Tuning a nanobody against an HPr-rel-A system PqqD family peptide chaperone

The starting design is a 124-residue nanobody that sits mainly through its CDR3 on an HPr-rel-A system PqqD family peptide chaperone from a Bacteroidales bacterium. All structures and effects on binding described here come from computer prediction, not from experiments.

Target sequence: MKVNQSIAISENGFIFNPITGDTFTLNDSGFQILTMLKSGKSQDEIKDKLLSEYEVDELVLERYLQDFISDLKRNNLLLEE

Starting nanobody: QVQLQESGGGLVQAGGSLRLSCAASGRTDGVRSVGWFRQAPGKEREFVAAISLVDGSSYDADSVKGRFAISRDNAKNTVYLQMNSLKPEDTAVYYCAASDLLILSLNEKNYDYWGQGTQVTVSS

This is the structural model for those sequences.
Amino acid sequence: MKVNQSIAISENGFIFNPITGDTFTLNDSGFQILTMLKSGKSQDEIKDKLLSEYEVDELVLERYLQDFISDLKRNNLLLEE
Amino acid sequence: QVQLQESGGGLVQAGGSLRLSCAASGRTDGVRSVGWFRQAPGKEREFVAAISLVDGSSYDADSVKGRFAISRDNAKNTVYLQMNSLKPEDTAVYYCAASDLLILSLNEKNYDYWGQGTQVTVSS
């Protein structure tokens, strides 16, 4: 998985795709996930990192990550490798 | 397959408050976020606020930040827009809209289901 190099990511968590005109906003954890994806971390590595930082059930977190990544892919913010 | 019904609109003096409700019915299990948009006469529809039904995160447009607050009650399948310190420029038809995205979009094209709208009129 690779973050689309064409999108603009602000330090405030805004994502702008200039090709589609779409703007999205992320909360702090969403921005953290996107940053880890951009640095090349796997979904499992991201899950393990978030479990160490947040008090959350592992299965709930895994489902959240799958849905978050699916949203990114459907909106061309994250590309398949 | 999702029906949205806005309520709570009306006429209010500048500086006043209103609370809008967006009640969802039908097959709501796929709805992940709800947004509010508004359209003043002769203008394009604009984003007001959105909330994730999954994690509760929200975002308010700059024009309403600090005055409006979006919230949810998942048990009632209802999203609220509390509007305080209303100004005449807030006069518009307010629409709620639902999306299957958990990430919050500011663009109306990412919302699949729309209510019919509720009129808010703020007099000076």
């Amino acid at each position: 998985m690779k973050v689309n190099q064409s999108i603009a990511i602000s330090e405030n968590g805004f994502i702008f795709n200039p090709i589609t005109g779409d703007t999205f906003t992320l909360n702090d954890s969403g921005f953290q996930i996107l940053t880890m994806l951009k640095s090349g971390k796997s979904q499992d590595e991201i899950k393990d990192k978030l479990l160490s930082e947040y008090e959350v059930d592992e299965l709930v977190l895994e489902r959240y990550l799958q849905d978050f990544i699916s949203d990114l892919k459907r909106n061309n913010l994250l590309l398949e490798e | 397959q999702v029906q949205l019904q806005e309520s709570g609109g009306g006429l209010v003096q500048a500086g006043g408050s209103l609370r809008l409700s967006c009640a969802a019915s039908g097959r709501t299990d796929g709805v992940r976020s709800v947004g509010w948009f508004r359209q003043a006469p002769g203008k394009e529809r604009e984003f007001v606020a959105a909330i994730s039904l999954v994690d509760g995160s929200s975002y308010d447009a700059d024009s309403v930040k600090g005055r409006f607050a979006i919230s949810r009650d998942n048990a009632k399948n209802t999203v609220y827009l509390q509007m305080n310190s209303l100004k005449p420029e807030d006069t518009a038809v307010y629409y709620c809209a639902a999306s299957d995205l958990l990430i919050l979009s500011l663009n109306e094209k990412n919302y699949d289901y729309w209510g019919q709208g509720t009129q808010v009129t703020v007099s000076s």

Numbering is sequential along each chain and follows no antibody scheme. The binder's L104 and L106 pair backbone to backbone with target strand residues T25 and T23, while its L102 and I103 lie against the helix carrying Y64, D67, F68 and D71. Further along CDR3, N107, K109 and N110 gather around the target's D22. CDR2 touches the target's F14, T25, N27 and Y64. Mutations are always in the binder, and each design is compared with the parent, meaning the best design so far.

The first design is L106->Y, and predicted binding is much weaker. Tyrosine keeps the backbone bond to target T23 and spreads over F14, F24 and T25, but binder D55 stops resting on target Y64, and K109 loses its hydrogen bond to the T20 backbone. The larger ring may nudge the binder out of position. Leucine stays.

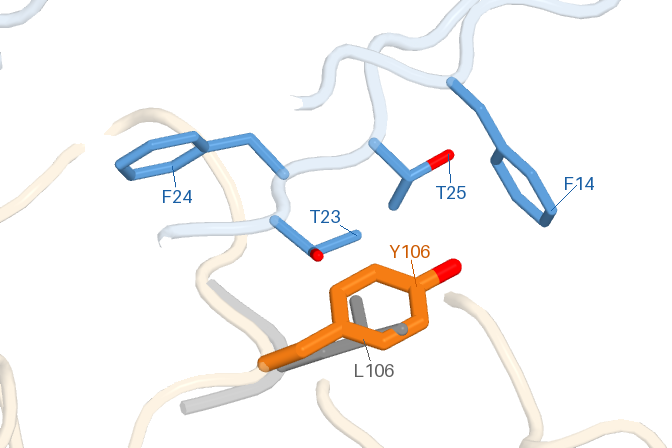
L106->Y beside target F14, T23, F24 and T25, with the old side chain gray, the new one orange and the target's residues blue. Throughout, dashed lines are the polar contacts of just the one model drawn; the text goes by what most predictions agree on, which may be fewer bonds.

With L101->Y + L102->K, the nanobody is expected to be a much weaker binder. The model cannot place it reliably, so there are no new contacts to read. In the parent, L101 touches target D71 and L102 lies against Y64, D67 and F68. A charge in that partly aromatic patch is a plausible problem, though the tyrosine could contribute too.

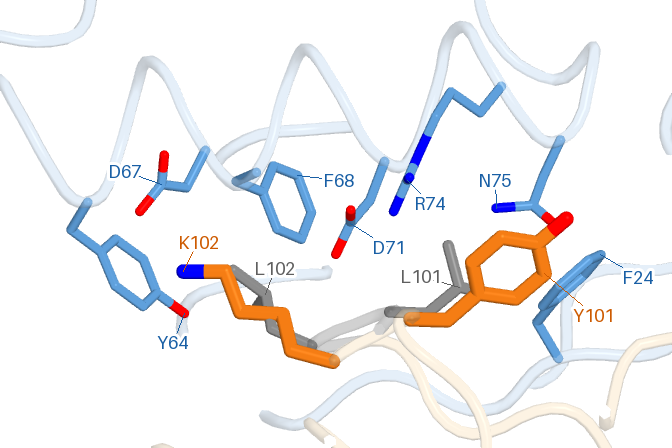
L101->Y + L102->K near target Y64, D67, F68 and D71.

L106->S + N110->R also makes predicted binding much weaker, again without a dependable pose. Serine takes away most of the side chain that covers target T23, and arginine replaces a short hydrogen-bonding partner of D22 with a long, charged one. Either could be responsible.

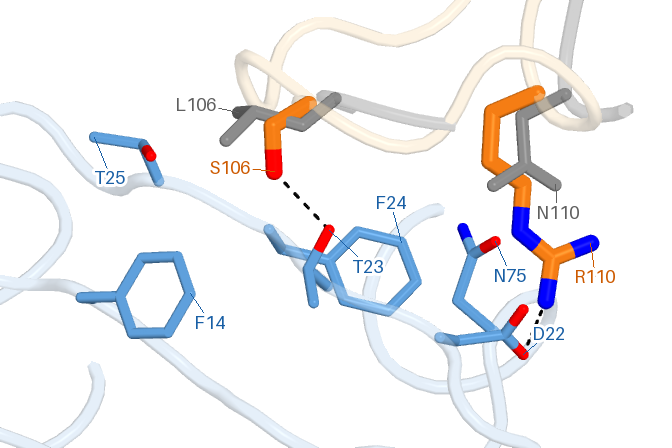
L106->S + N110->R around target D22, T23 and F24.

Next is D100->Q + L104->V + K109->S, where predicted binding is far weaker. Position 100 loses its salt bridge to target R74, and S109 only grazes D22, giving up lysine's salt bridge and its bond to the T20 backbone. V104 still pairs with T25, and binder R32 gains a salt bridge to D71. The damage cannot be assigned to any one mutation.

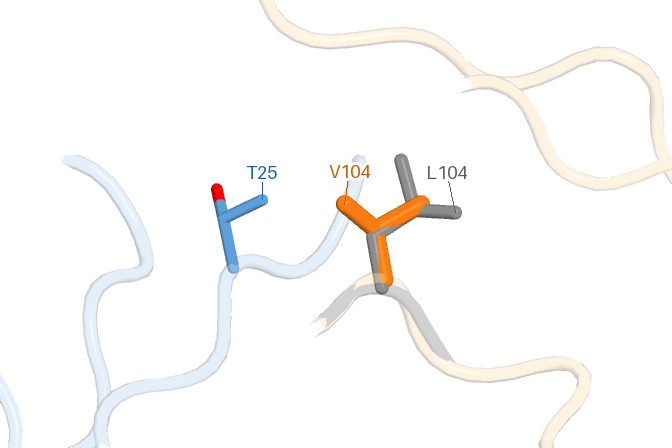
L104->V next to target T25.

N107->H on its own is expected to give a much weaker binder. Asparagine rests against target D22 and hydrogen bonds to the T23 backbone, whereas histidine merely brushes G21, D22 and T23. A new contact between binder L106 and target F24 does not compensate. The small amide seems to have the right reach and geometry for this strand edge.

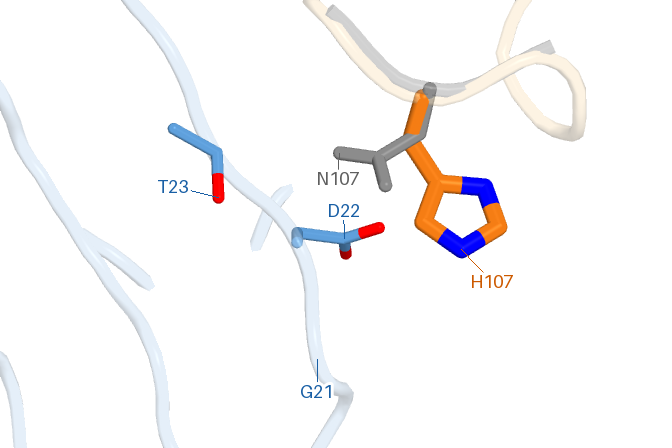
N107->H beside target G21, D22 and T23.

For S52->N + I103->F, predicted binding is stronger, and this becomes the parent. Isoleucine touches target F24, L26, F68 and D71. Phenylalanine keeps those neighbors and reaches L72 and L77 too, although the backbone hydrogen bond to D71 goes. N52 only skims target N27, while binder S57 now hydrogen bonds to N27 and D55 leaves Y64. Fuller filling of the hydrophobic pocket between strand and helix is the likelier explanation, but the two mutations are not separated.

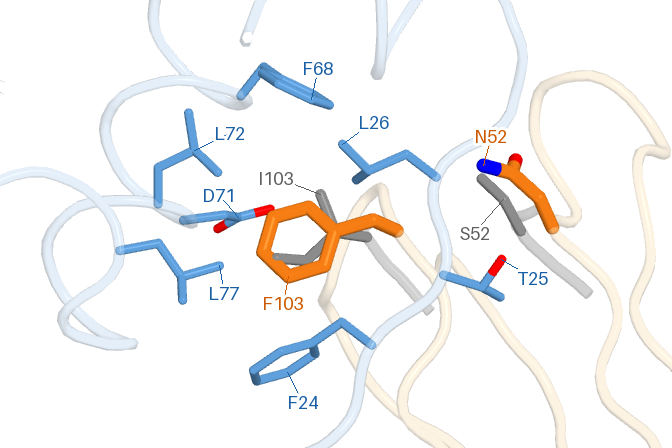
S52->N + I103->F, with target F24, L26, F68, L72 and L77.

D55->W + L104->V + N110->V is expected to be a much weaker binder, and its placement is too uncertain to interpret. It removes the side chains that hydrogen bond to target N27 (from D55) and D22 (from N110), and shortens the one lying on T25. Both designs containing V104 have fared badly, but each carries other mutations.

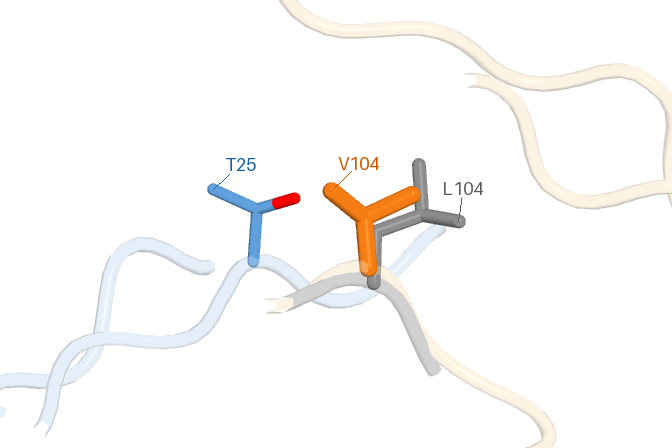
L104->V at target T25.

With N110->H alone, predicted binding is stronger, so histidine is carried forward. Asparagine makes a hydrogen bond to target D22, while the histidine ring lies against both D22 and F24. The same swap that hurts at 107 helps here, probably because this position has room for a ring and an aromatic neighbor to rest it on.

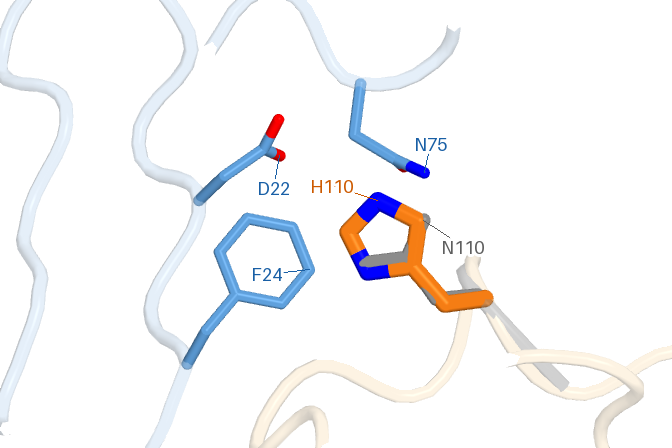
N110->H among target D22, F24 and N75.

G30->S + S58->T + D100->G leaves predicted binding about the same, and the parent stays. Positions 30 and 58 make no lasting contact before or after. Glycine at 100 gives up the salt bridge to target R74 and only grazes D71. That bridge looks dispensable, as ion pairs exposed to water often are.

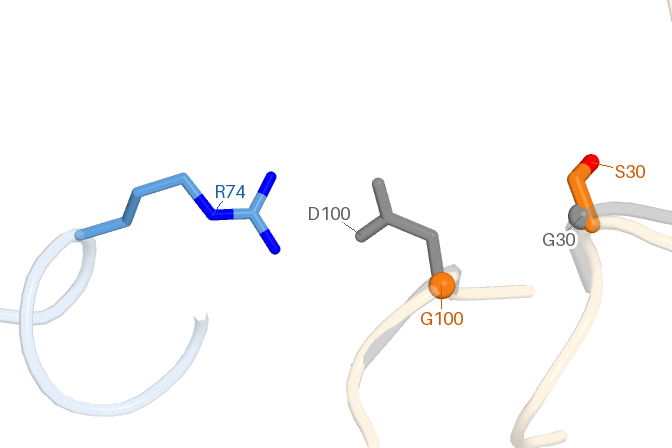
G30->S + D100->G, with target R74.

F103->I + K109->R + H110->N gives weaker predicted binding. I103 recovers its backbone bond to target D71 but no longer reaches L72 or L77, N110 returns to hydrogen bonding with D22 and leaves F24, and R109 keeps the salt bridge to D22. Binder V54 and D55 regain contact with target Y64, while L106 loses F14. The result fits both rings being useful, though undoing H110 could account for it without any effect at 103.

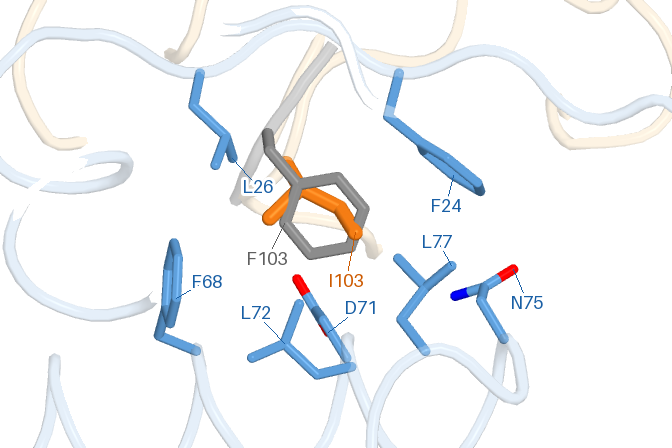
F103->I among target F24, L26, F68, D71, L72 and L77.

G30->S + K109->Y is expected to bind about as well as the parent and is not kept. Tyrosine replaces lysine's salt bridge to target D22 with a hydrogen bond, and S30 still has no lasting contact.

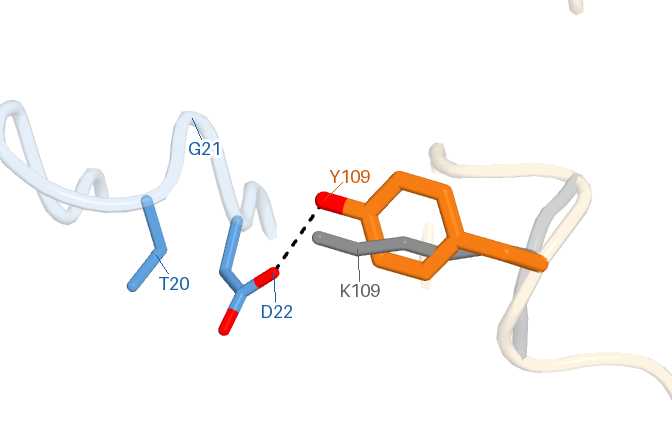
K109->Y near target T20, G21 and D22.

K109->Y by itself also leaves predicted binding essentially unchanged. The same hydrogen bond to target D22 forms, and binder S57 settles against N27. With the swap isolated, it appears that a neutral donor serves D22 as well as a positive charge does. The parent keeps lysine.

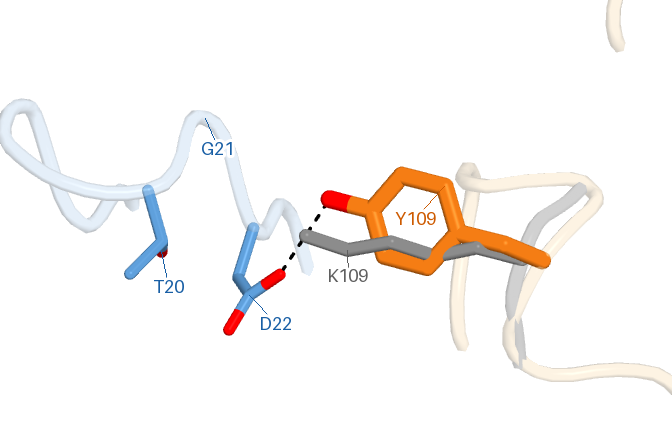
K109->Y alongside target T20, G21 and D22.

For D29->S + K109->Y, predicted binding is again level with the parent, which stays. Y109 bonds to target D22 as before. Position 29, in CDR1, has no stable contact as either residue, so its indifference is unsurprising.

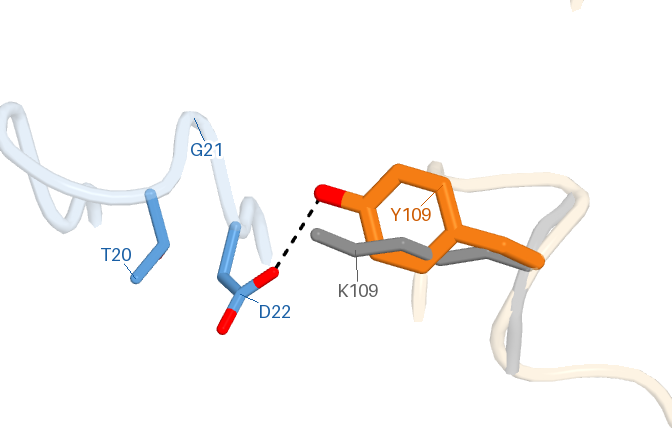
K109->Y with target D22 and neighboring T20 and G21.

Y59->F + L101->P + N107->V is expected to be a far weaker binder. F59 still covers target F14 and T25, and P101 still touches D71, but V107 loses the hydrogen bonds that asparagine makes in this parent to the G21 and T23 backbone. Binder R32 pairs with target D71 and F103 touches N75, while D100 comes close to the like-charged D71. The loss at 107 echoes the histidine result, and proline may also distort the loop.

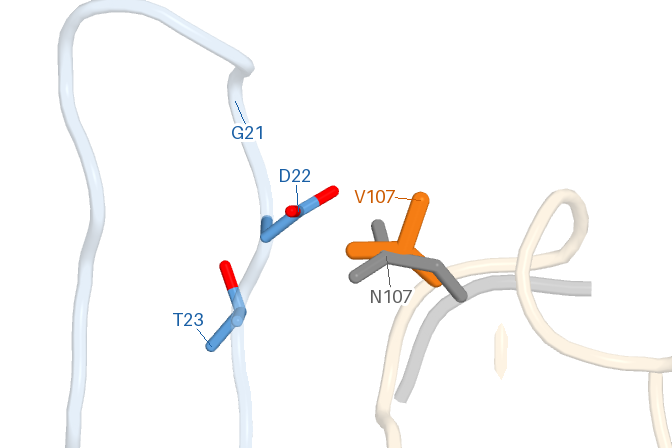
N107->V facing target G21, D22 and T23.

Predicted binding is much weaker for Y59->I + L102->P + N107->S, which the model cannot dock with any certainty. Proline lacks a backbone NH, so it probably cannot reproduce L102's hydrogen bond to target D71. The design also removes the ring over F14 and T25 and the amide at 107, leaving several possible causes.

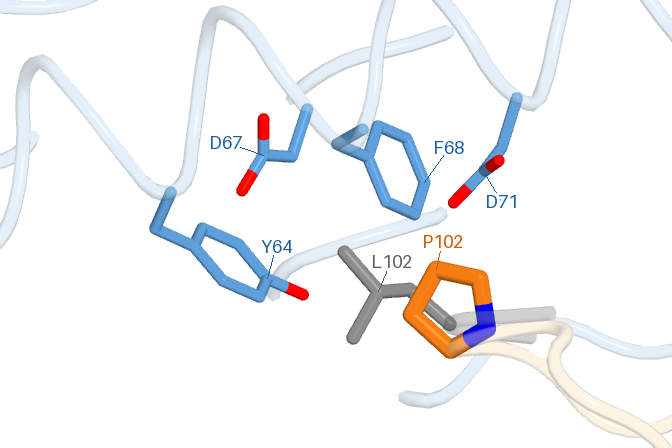
L102->P against target Y64, D67, F68 and D71.

D55->P + N107->G makes predicted binding weaker. P55 loses the hydrogen bond to target N27, and G107 loses those to the G21 and T23 backbone, leaving only faint contact at both sites. The drop is milder than in the other designs that replace N107, perhaps because glycine crowds nothing, though the accompanying mutations differ.

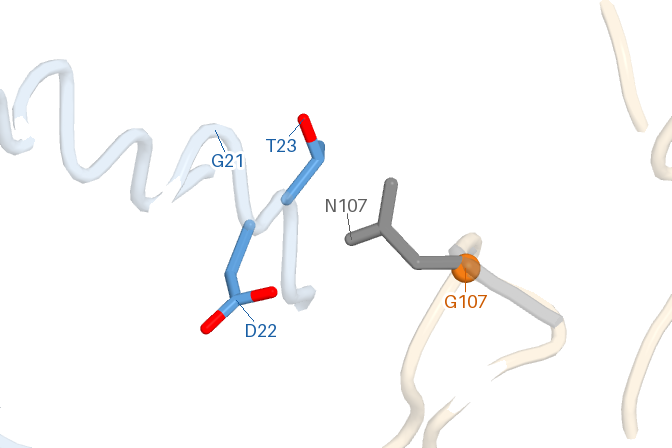
D55->P + N107->G, showing position 107 near target G21, D22 and T23.

D100->E + L101->F + N107->W is expected to give a much weaker binder, with no trustworthy pose. All three side chains grow, at positions facing target R74, D71 and the G21 to T23 stretch respectively. Since histidine alone is poorly tolerated at 107, tryptophan is a natural suspect.

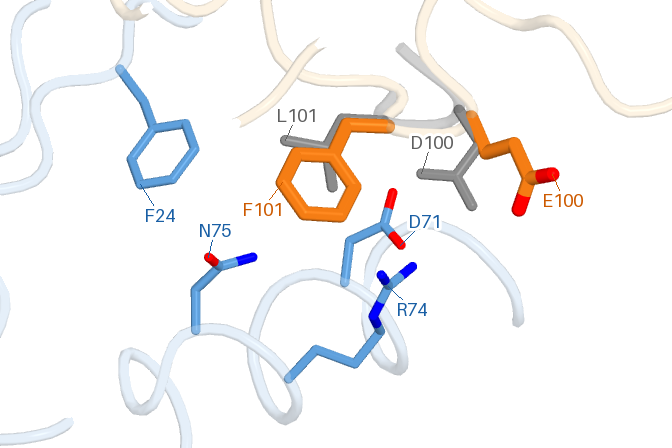
D100->E + L101->F near target D71, R74 and N75.

With G56->D + D100->G + K109->Y, predicted binding is stronger, and all three are kept. D56 makes no lasting contact, G100 drops the salt bridge to target R74, and Y109 hydrogen bonds to D22. These contacts do not explain the gain. The last two mutations were in designs that showed no change, so G56->D or the combination may matter, but G56->D is never tested alone.

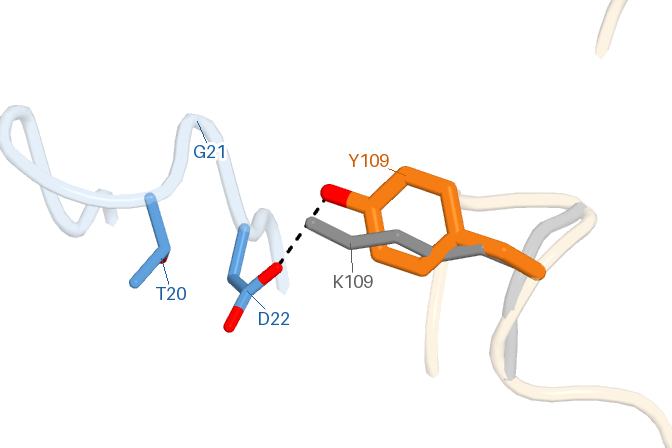
K109->Y by target T20, G21 and D22.

That last design is the best overall and is expected to be a much stronger binder than the start. It carries S52->N + G56->D + D100->G + I103->F + K109->Y + N110->H. In its confidently modelled interface, binder R32 also forms a salt bridge with target D67, and H110 hydrogen bonds to N75.

Final nanobody: QVQLQESGGGLVQAGGSLRLSCAASGRTDGVRSVGWFRQAPGKEREFVAAINLVDDSSYDADSVKGRFAISRDNAKNTVYLQMNSLKPEDTAVYYCAASGLLFLSLNEYHYDYWGQGTQVTVSS

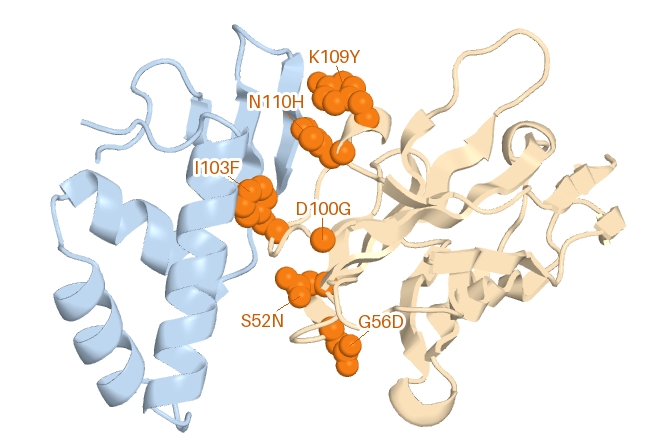
The whole final complex, with the target pale blue, the binder pale orange and side chains that differ from the start as orange spheres.

For this target, the predictions favor a CDR3 that pairs with the strand at T23 and T25 while filling the hydrophobic pocket beside it. That means keeping leucine at binder positions 102, 104 and 106, and probably phenylalanine at 103 to reach target L72 and L77. Around target D22, they favor asparagine at 107 for its bonds to the target backbone, histidine at 110 against F24, and a long hydrogen-bond donor such as lysine or tyrosine at 109. CDR2 supports this with Y59 over target F14 and T25, and D55 bonded to N27. The salt bridges from 100 and 109 appear optional, and positions 29, 30 and 58 accept the small changes tried.

The clearest things to avoid are replacing N107 and putting a bulky ring at 106. Rings or proline at 101, lysine or proline at 102, and valine at 104 also accompany weaker predicted binding, though only in combination with other mutations.